The surface that this nanobody covers on its target, a DUF3870 domain-containing protein from Pseudonocardiaceae, combines strands bearing aromatic side chains, an adjoining loop and a helical stretch rich in charged residues.

Target: MDARKHMIVVGYAKVPAQSTTHATREFFSISLLVEPPDSRVLAVDSTAATAMAREWLSSLLVGADLTADDAPYLAAVDRNYVGTAAGSIKQAIRDAWRRFPAG

Starting nanobody: QVQLVESGGGLVQAGGSLRLSCAASRSDIFVIDMGWYRQAPGKQRELVADIFHDGDADYADSVKGRFTIARDNAKNTAYLQMNSLKPEDTAVYYCNAYIELLGVEELWGQGTQVTVSS

Co-folded model of the target and the binder:
Amino acid sequence: MDARKHMIVVGYAKVPAQSTTHATREFFSISLLVEPPDSRVLAVDSTAATAMAREWLSSLLVGADLTADDAPYLAAVDRNYVGTAAGSIKQAIRDAWRRFPAG
Amino acid sequence: QVQLVESGGGLVQAGGSLRLSCAASRSDIFVIDMGWYRQAPGKQRELVADIFHDGDADYADSVKGRFTIARDNAKNTAYLQMNSLKPEDTAVYYCNAYIELLGVEELWGQGTQVTVSS
Repeated sequence: MDARKHMIVVGYAKVPAQSTTHATREFFSISLLVEPPDSRVLAVDSTAATAMAREWLSSLLVGADLTADDAPYLAAVDRNYVGTAAGSIKQAIRDAWRRFPAG
Repeated sequence: QVQLVESGGGLVQAGGSLRLSCAASRSDIFVIDMGWYRQAPGKQRELVADIFHDGDADYADSVKGRFTIARDNAKNTAYLQMNSLKPEDTAVYYCNAYIELLGVEELWGQGTQVTVSS
């Protein structure tokens, strides 16, 4: 990793609120590493609670082309991620794709 | 060094409408979520509405159908349209935002008084 060459794209998602009266809002995030002008994801990190979930997300998204449609990755989450966080994962993926500067 | 600039409060009769605005002082930052909490005297601060960067909005049950939140991402500004106001809506309304800096930073506005007379 070389900050002078690599770009990080961060996508966010809501985490469902624990309480409407006292809660600070929590956000799930993924970080996607690219080396411009290449748009392919080189590495993935996230705020997922377990190493297995973080590694699973990395295996899903490494090699993805941020200039292409995110639909296949969203479908893979629906198919292969069983848990309440699936919606947040998809929202964060969509947010990262949206934020990527197309060029 | 980002501030939330609020406007739009005031005094209104029951059944009336008000529109609150909240703008981040910089437009070159990513604002993850914007919204309003309210606090009446002697009560806890409660979430009223919030809107995520993608436009996904949530509302407290007590305001659903009467209040609408929207945002203009180019201006990093959120708007709360408050219709069919009731005396129970009387409170100080605080704009709240989450921004991307080195991590996620929470910001609060100074608060705007909304008073609904019967």

Numbering runs sequentially along each chain, rather than by an antibody scheme, and every substitution is in the binder. All structures and changes in binding here come from computation, not measurement.

Problem: Binder Asp58 (CDR2) forms a salt bridge with target Lys14, while Glu100 (CDR3) pairs with target Arg99 and hydrogen-bonds to Tyr12. What happens to affinity with D58Q and E100F?

Solution: Predicted affinity falls steeply, and the variant cannot be placed reliably on the target. Removing two charge pairs at once is the likely cause.

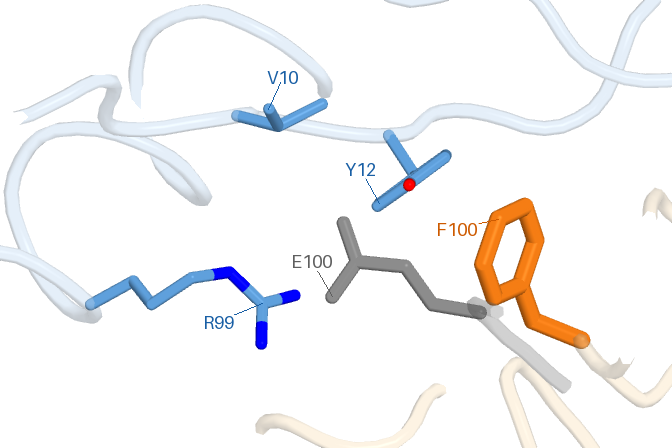
E100F is shown with target Val10, Tyr12 and Arg99 (old side chain gray, new one orange, target residues blue). Each close-up shows one of several predicted models, with close polar atoms joined by dashes; only those that persist from model to model count as bonds in the text.

Problem: Binder Ile32 (CDR1) rests against target Tyr12 and Phe27, and Glu100 engages target Tyr12 and Arg99. True or false: I32Y with E100Y would boost affinity.

Solution: False; predicted affinity goes far down, with no dependable binding geometry. The larger rings may crowd target Tyr12, and the acid facing Arg99 is again missing.

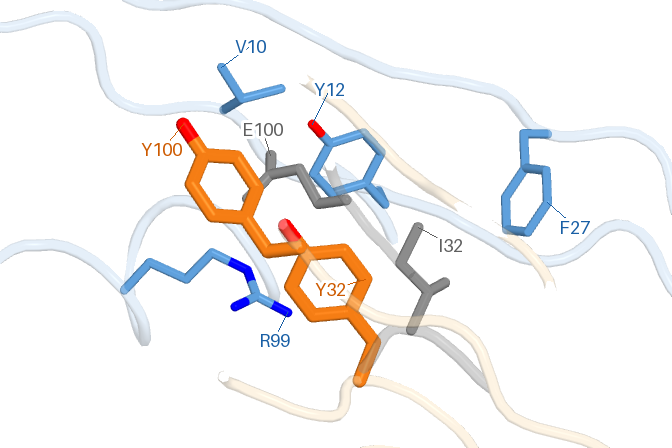
I32Y and E100Y are shown with target Tyr12, Phe27 and Arg99.

Problem: Binder Phe30 (CDR1) touches target Tyr12 and Arg99, while Phe52 (CDR2) covers target Tyr12, Ala13, Lys14, Phe27 and Gln91. Predict the effect of F30M and F52L on complex formation.

Solution: It is predicted to be strongly disfavoured. No trustworthy arrangement emerges, perhaps because aliphatic chains cannot replace the flat packing of one or both rings.

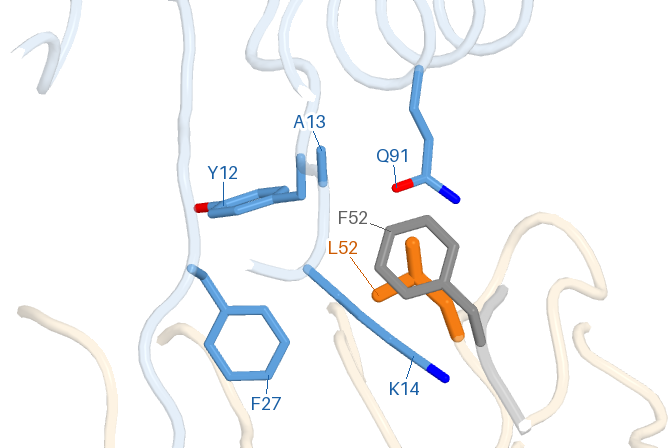
F52L is shown with target Tyr12, Ala13, Lys14, Phe27 and Gln91.

Problem: Binder Phe30 lies against target Tyr12 and Arg99, and His53 (CDR2) only grazes target Asp95 and Arg98. Does the variant with F30Y and H53S lose or gain affinity?

Solution: It gains predicted affinity and becomes the incumbent, the design on which further variants build. Tyr30 keeps the ring contacts and hydrogen-bonds to target Asp95, while Ser53 bonds to both Asp95 and Arg98. Either hydroxyl may help anchor the binder to the helix.

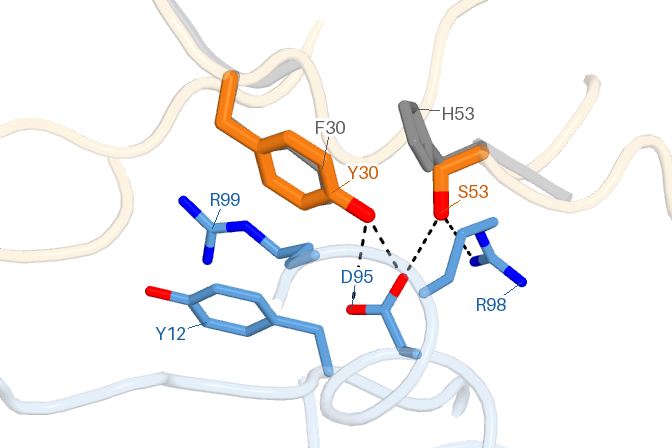
F30Y and H53S are shown with target Tyr12, Asp95, Arg98 and Arg99.

Problem: Binder Asp33 (CDR1) pairs with target Arg25 and touches Phe27; Glu106 (CDR3) hydrogen-bonds to target His22 and Thr24. Consider D33L with E106Q. Does it raise, lower or preserve binding?

Solution: It raises predicted binding, and both substitutions are kept. Leu33 packs against target Arg25 and Phe27, while Gln106 bonds to the backbone of target Ala23, which binder Tyr37 and Trp108 now touch. Nonpolar packing or the changed grip on the loop may outweigh the lost salt bridge.

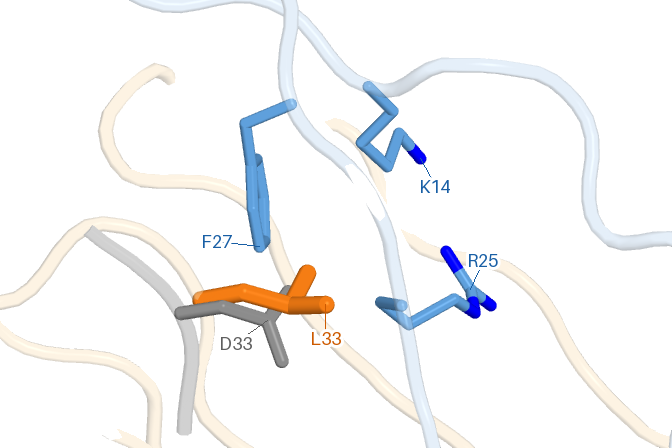
D33L is shown with target Lys14, Arg25 and Phe27.

Problem: Binder Phe52 sits on target Tyr12, Ala13, Lys14 and Gln91, and Asp58 pairs with that lysine. What is the effect of F52W and D58R on binding?

Solution: Negative, by a large predicted margin. Trp52 retains the packing and adds target Phe27, but Arg58 approaches target Lys14 and Arg25, suggesting charge repulsion. Binder Leu47 also loses its backbone bond to target Thr20.

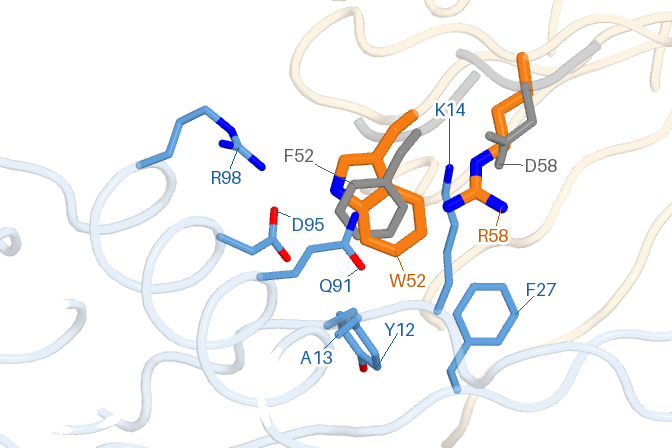
F52W and D58R are shown with target Tyr12, Lys14, Phe27 and Gln91.

Problem: Binder Tyr30 and Ser53 both hydrogen-bond to target Asp95. What happens to affinity with Y30L and S53N?

Solution: Predicted affinity falls. Leu30 still meets target Tyr12 and Arg99, but Asn53 hardly reaches the helix. The cost probably lies in losing both Asp95 bonds and binder Glu100's salt bridge.

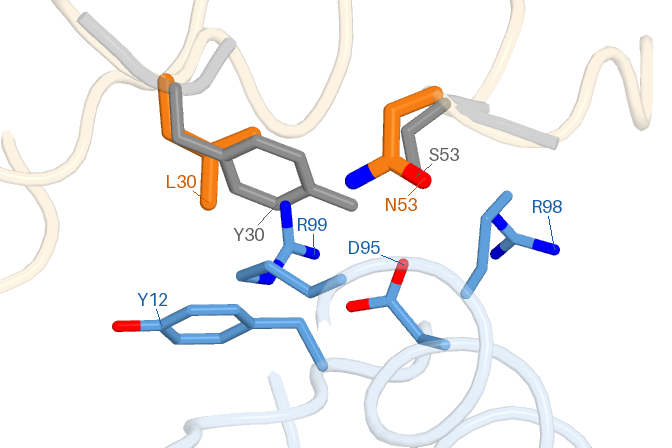
Y30L and S53N are shown with target Tyr12, Asp95, Arg98 and Arg99.

Problem: Binder Tyr30 spans target Tyr12, Asp95 and Arg99, while Tyr98 (CDR3) lies on target Arg25 and Phe27 and bonds to the Arg25 backbone. True or false: Y30S with Y98F would boost affinity.

Solution: False; computed affinity drops sharply. Ser30 offers only a hydrogen bond to target Arg99, which loses its pairing with binder Glu100. Phe98 keeps the packing without the backbone bond. Both the missing ring and the missing hydroxyl may matter.

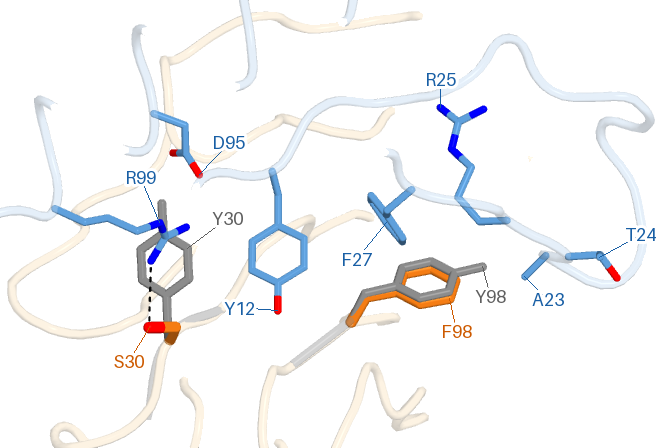
Y30S and Y98F are shown with target Tyr12, Arg25, Phe27, Asp95 and Arg99.

Problem: Binder Ile32 and Val104 (CDR3) each contact target Tyr12 and Phe27. Predict the effect of I32V and V104I on complex formation.

Solution: It is predicted to be about unchanged, so the incumbent stays. Both new side chains meet the same two rings, suggesting that this patch tolerates small exchanges among branched hydrophobic residues.

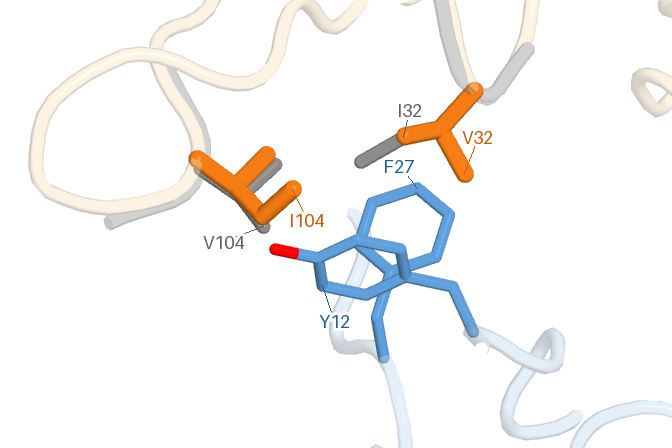
I32V and V104I are shown with target Tyr12 and Phe27.

Problem: Binder Phe52 covers the target strand from Tyr12 to Lys14, plus Gln91; Asp54 (CDR2) skims target Gln91, Arg94 and Arg98. Does the variant with F52S and D54E lose or gain affinity?

Solution: It loses predicted affinity. Ser52 merely brushes target Gln91. Glu54 reaches target Arg94 and bonds to the Asp95 backbone, but sits near that residue's negative charge. These contacts apparently cannot repay the lost strand packing.

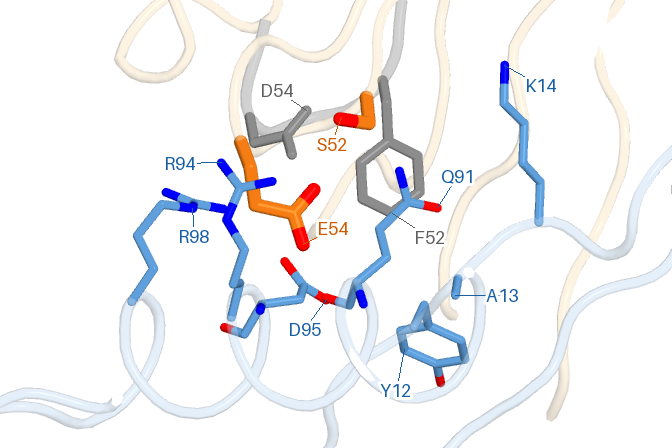
F52S and D54E are shown with target Tyr12, Lys14, Gln91, Arg94 and Asp95.

Problem: Binder Tyr30 bonds to target Asp95, and Leu33 leans on target Arg25 and Phe27. Consider Y30F with L33A. Does it raise, lower or preserve binding?

Solution: It lowers modelled binding. Phe30 keeps target Tyr12 and Arg99 but loses Asp95, and Ala33 reaches only target Phe27. The hydroxyl, the leucine's length or both seem useful.

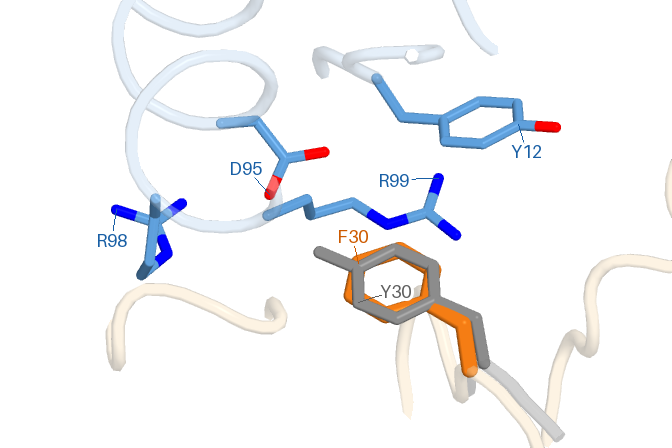
Y30F is shown with target Tyr12, Asp95, Arg98 and Arg99.

Problem: Binder Ile32 touches target Tyr12 and Phe27, and Phe52 lies along target Tyr12, Ala13, Lys14 and Gln91. What is the effect of I32M and F52Y?

Solution: Negative, and heavily so in the prediction. Met32 keeps the same partners, while Tyr52 trades packing against target Tyr12 and Ala13 for a bond to the Tyr12 backbone. The hydroxyl may displace the ring, though methionine's flexibility could also cost something.

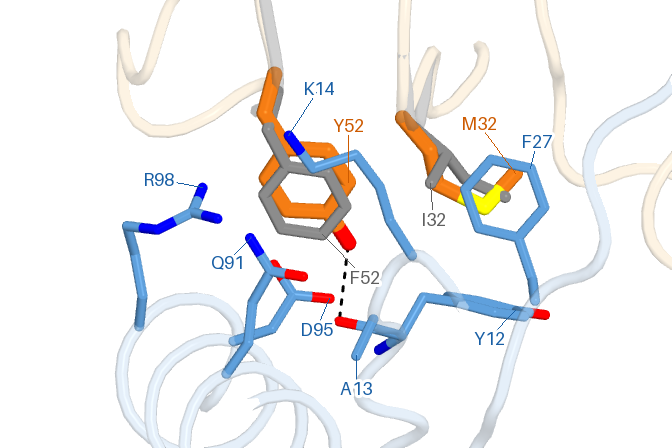
I32M and F52Y are shown with target Tyr12, Ala13, Lys14 and Phe27.

Problem: In the incumbent, binder Asp50 (CDR2) pairs with target Arg25, and Asp54 makes only glancing contact with the helix. What happens to affinity with D50E and D54S?

Solution: Predicted affinity rises, giving a new incumbent. Glu50 bridges both target Lys14 and Arg25, while binder Asp56 gives up its pairing with that lysine. Glutamate's longer reach plausibly helps. Ser54 only skims target Arg98, but shedding an acid there could contribute too.

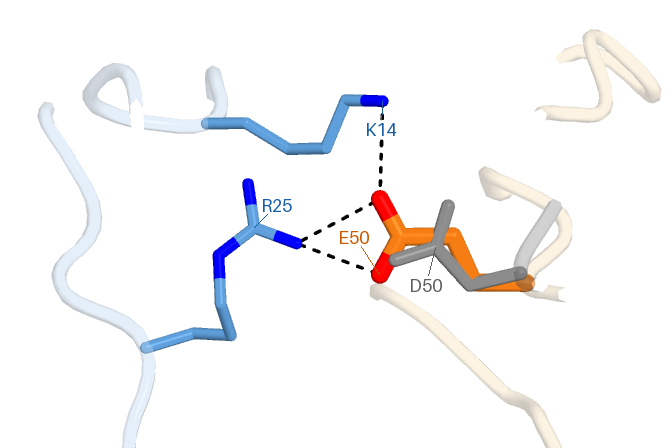
D50E is shown with target Lys14 and Arg25.

Problem: Binder Leu33 now contacts target Lys14, Arg25 and Phe27, while Phe52 spans the strand and target Gln91 and Asp95. True or false: L33H with F52R would boost affinity.

Solution: False; expected affinity plunges. His33 hydrogen-bonds to target Lys14 and Arg52 to target Gln91, but each loses its other partners, and several framework contacts with the loop vanish. Polar groups seem poor replacements for this broad packing.

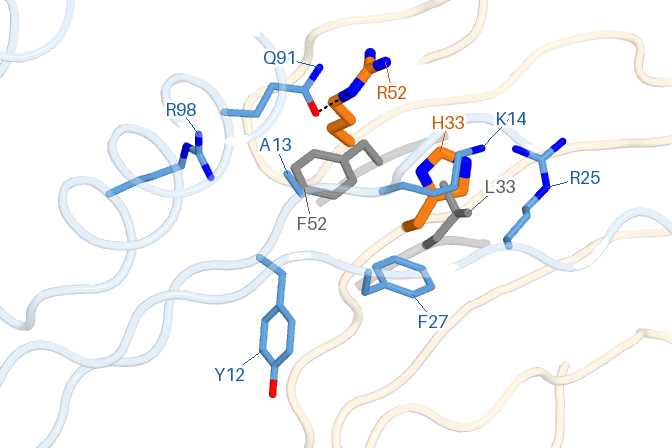
L33H and F52R are shown with target Lys14, Arg25, Phe27 and Gln91.

Problem: Binder Phe52 packs between the target's strand and helix, and Glu100 holds target Tyr12 and Arg99. Predict the effect of F52H and E100V on complex formation.

Solution: It is predicted to be greatly disfavoured. His52 bonds to the backbone of target Tyr12 but packs only against the helix. Val100 touches Tyr12 with neither hydrogen bond nor salt bridge. Either loss could be responsible.

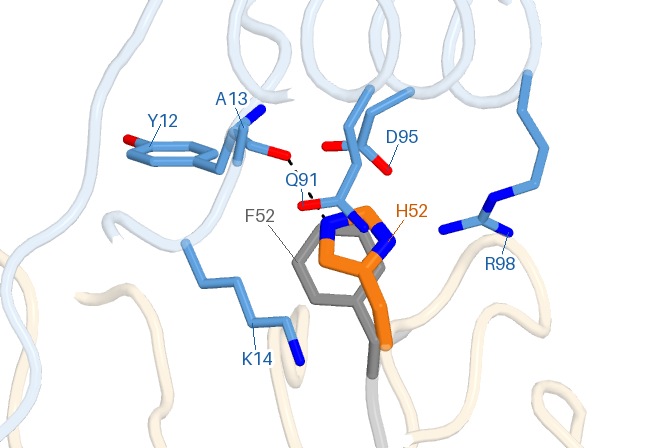
F52H is shown with target Tyr12, Lys14, Gln91 and Asp95.

Problem: Binder Tyr30 contacts target Tyr12, Asp95 and Arg99, and Gln106 bonds to the backbone of target Ala23. Consider Y30D with Q106V. Does it raise, lower or preserve binding?

Solution: It lowers predicted binding severely. Asp30 pairs with target Arg99 while binder Glu100 loses that pairing, and Val106 finds no lasting partner. The variant seems to surrender packing and hydrogen bonds for a salt bridge that has merely moved.

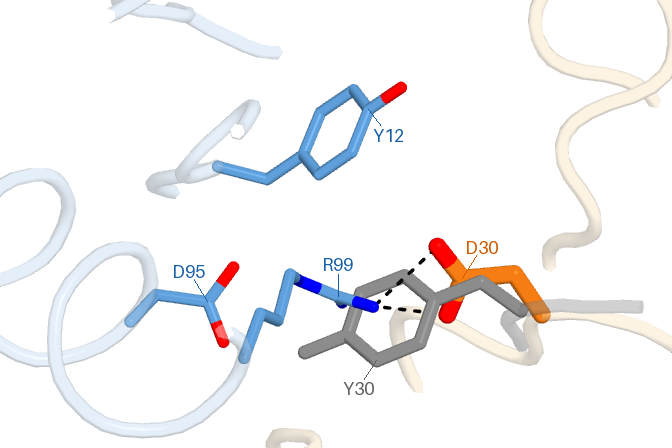
Y30D is shown with target Tyr12, Asp95 and Arg99.

The best design carries F30Y, D33L, D50E, H53S, D54S and E106Q. It is predicted to bind far better than the start, with a confidently modelled interface.

Final nanobody: QVQLVESGGGLVQAGGSLRLSCAASRSDIYVILMGWYRQAPGKQRELVAEIFSSGDADYADSVKGRFTIARDNAKNTAYLQMNSLKPEDTAVYYCNAYIELLGVEQLWGQGTQVTVSS

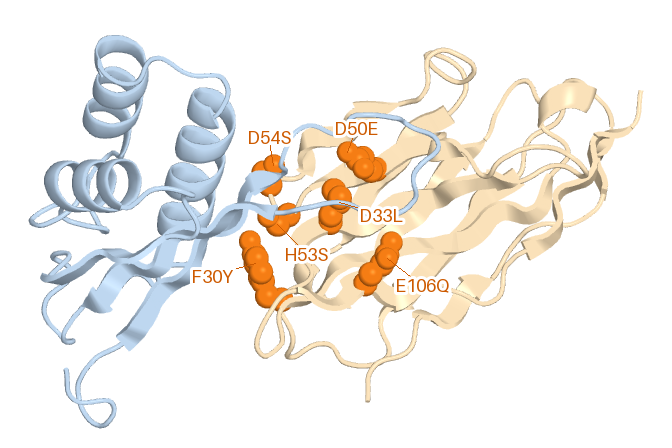
The final complex has the target in pale blue and the binder in pale orange, with side chains that differ from the start as orange spheres.

Because substitutions come in pairs, preferences at single positions are inferences. Over the target's strands, the predictions favour hydrophobic binder residues: phenylalanine at 52, leucine at 33 and branched chains at 32 and 104. Around these they favour hydroxyls, with binder Tyr30 and Ser53 bonding to target Asp95, and binder Tyr98 to the backbone of target Arg25. Acids at binder positions 50, 58 and 100 complement target Lys14, Arg25 and Arg99, while binder Gln106 and framework residues Tyr37, Gln44, Leu47 and Trp108 hold the loop.

The predictions argue against replacing binder Phe52, removing the ring at 30 or the acid at 100, and putting a positive charge at 58. They also disfavour gaining a polar contact at the price of broad packing.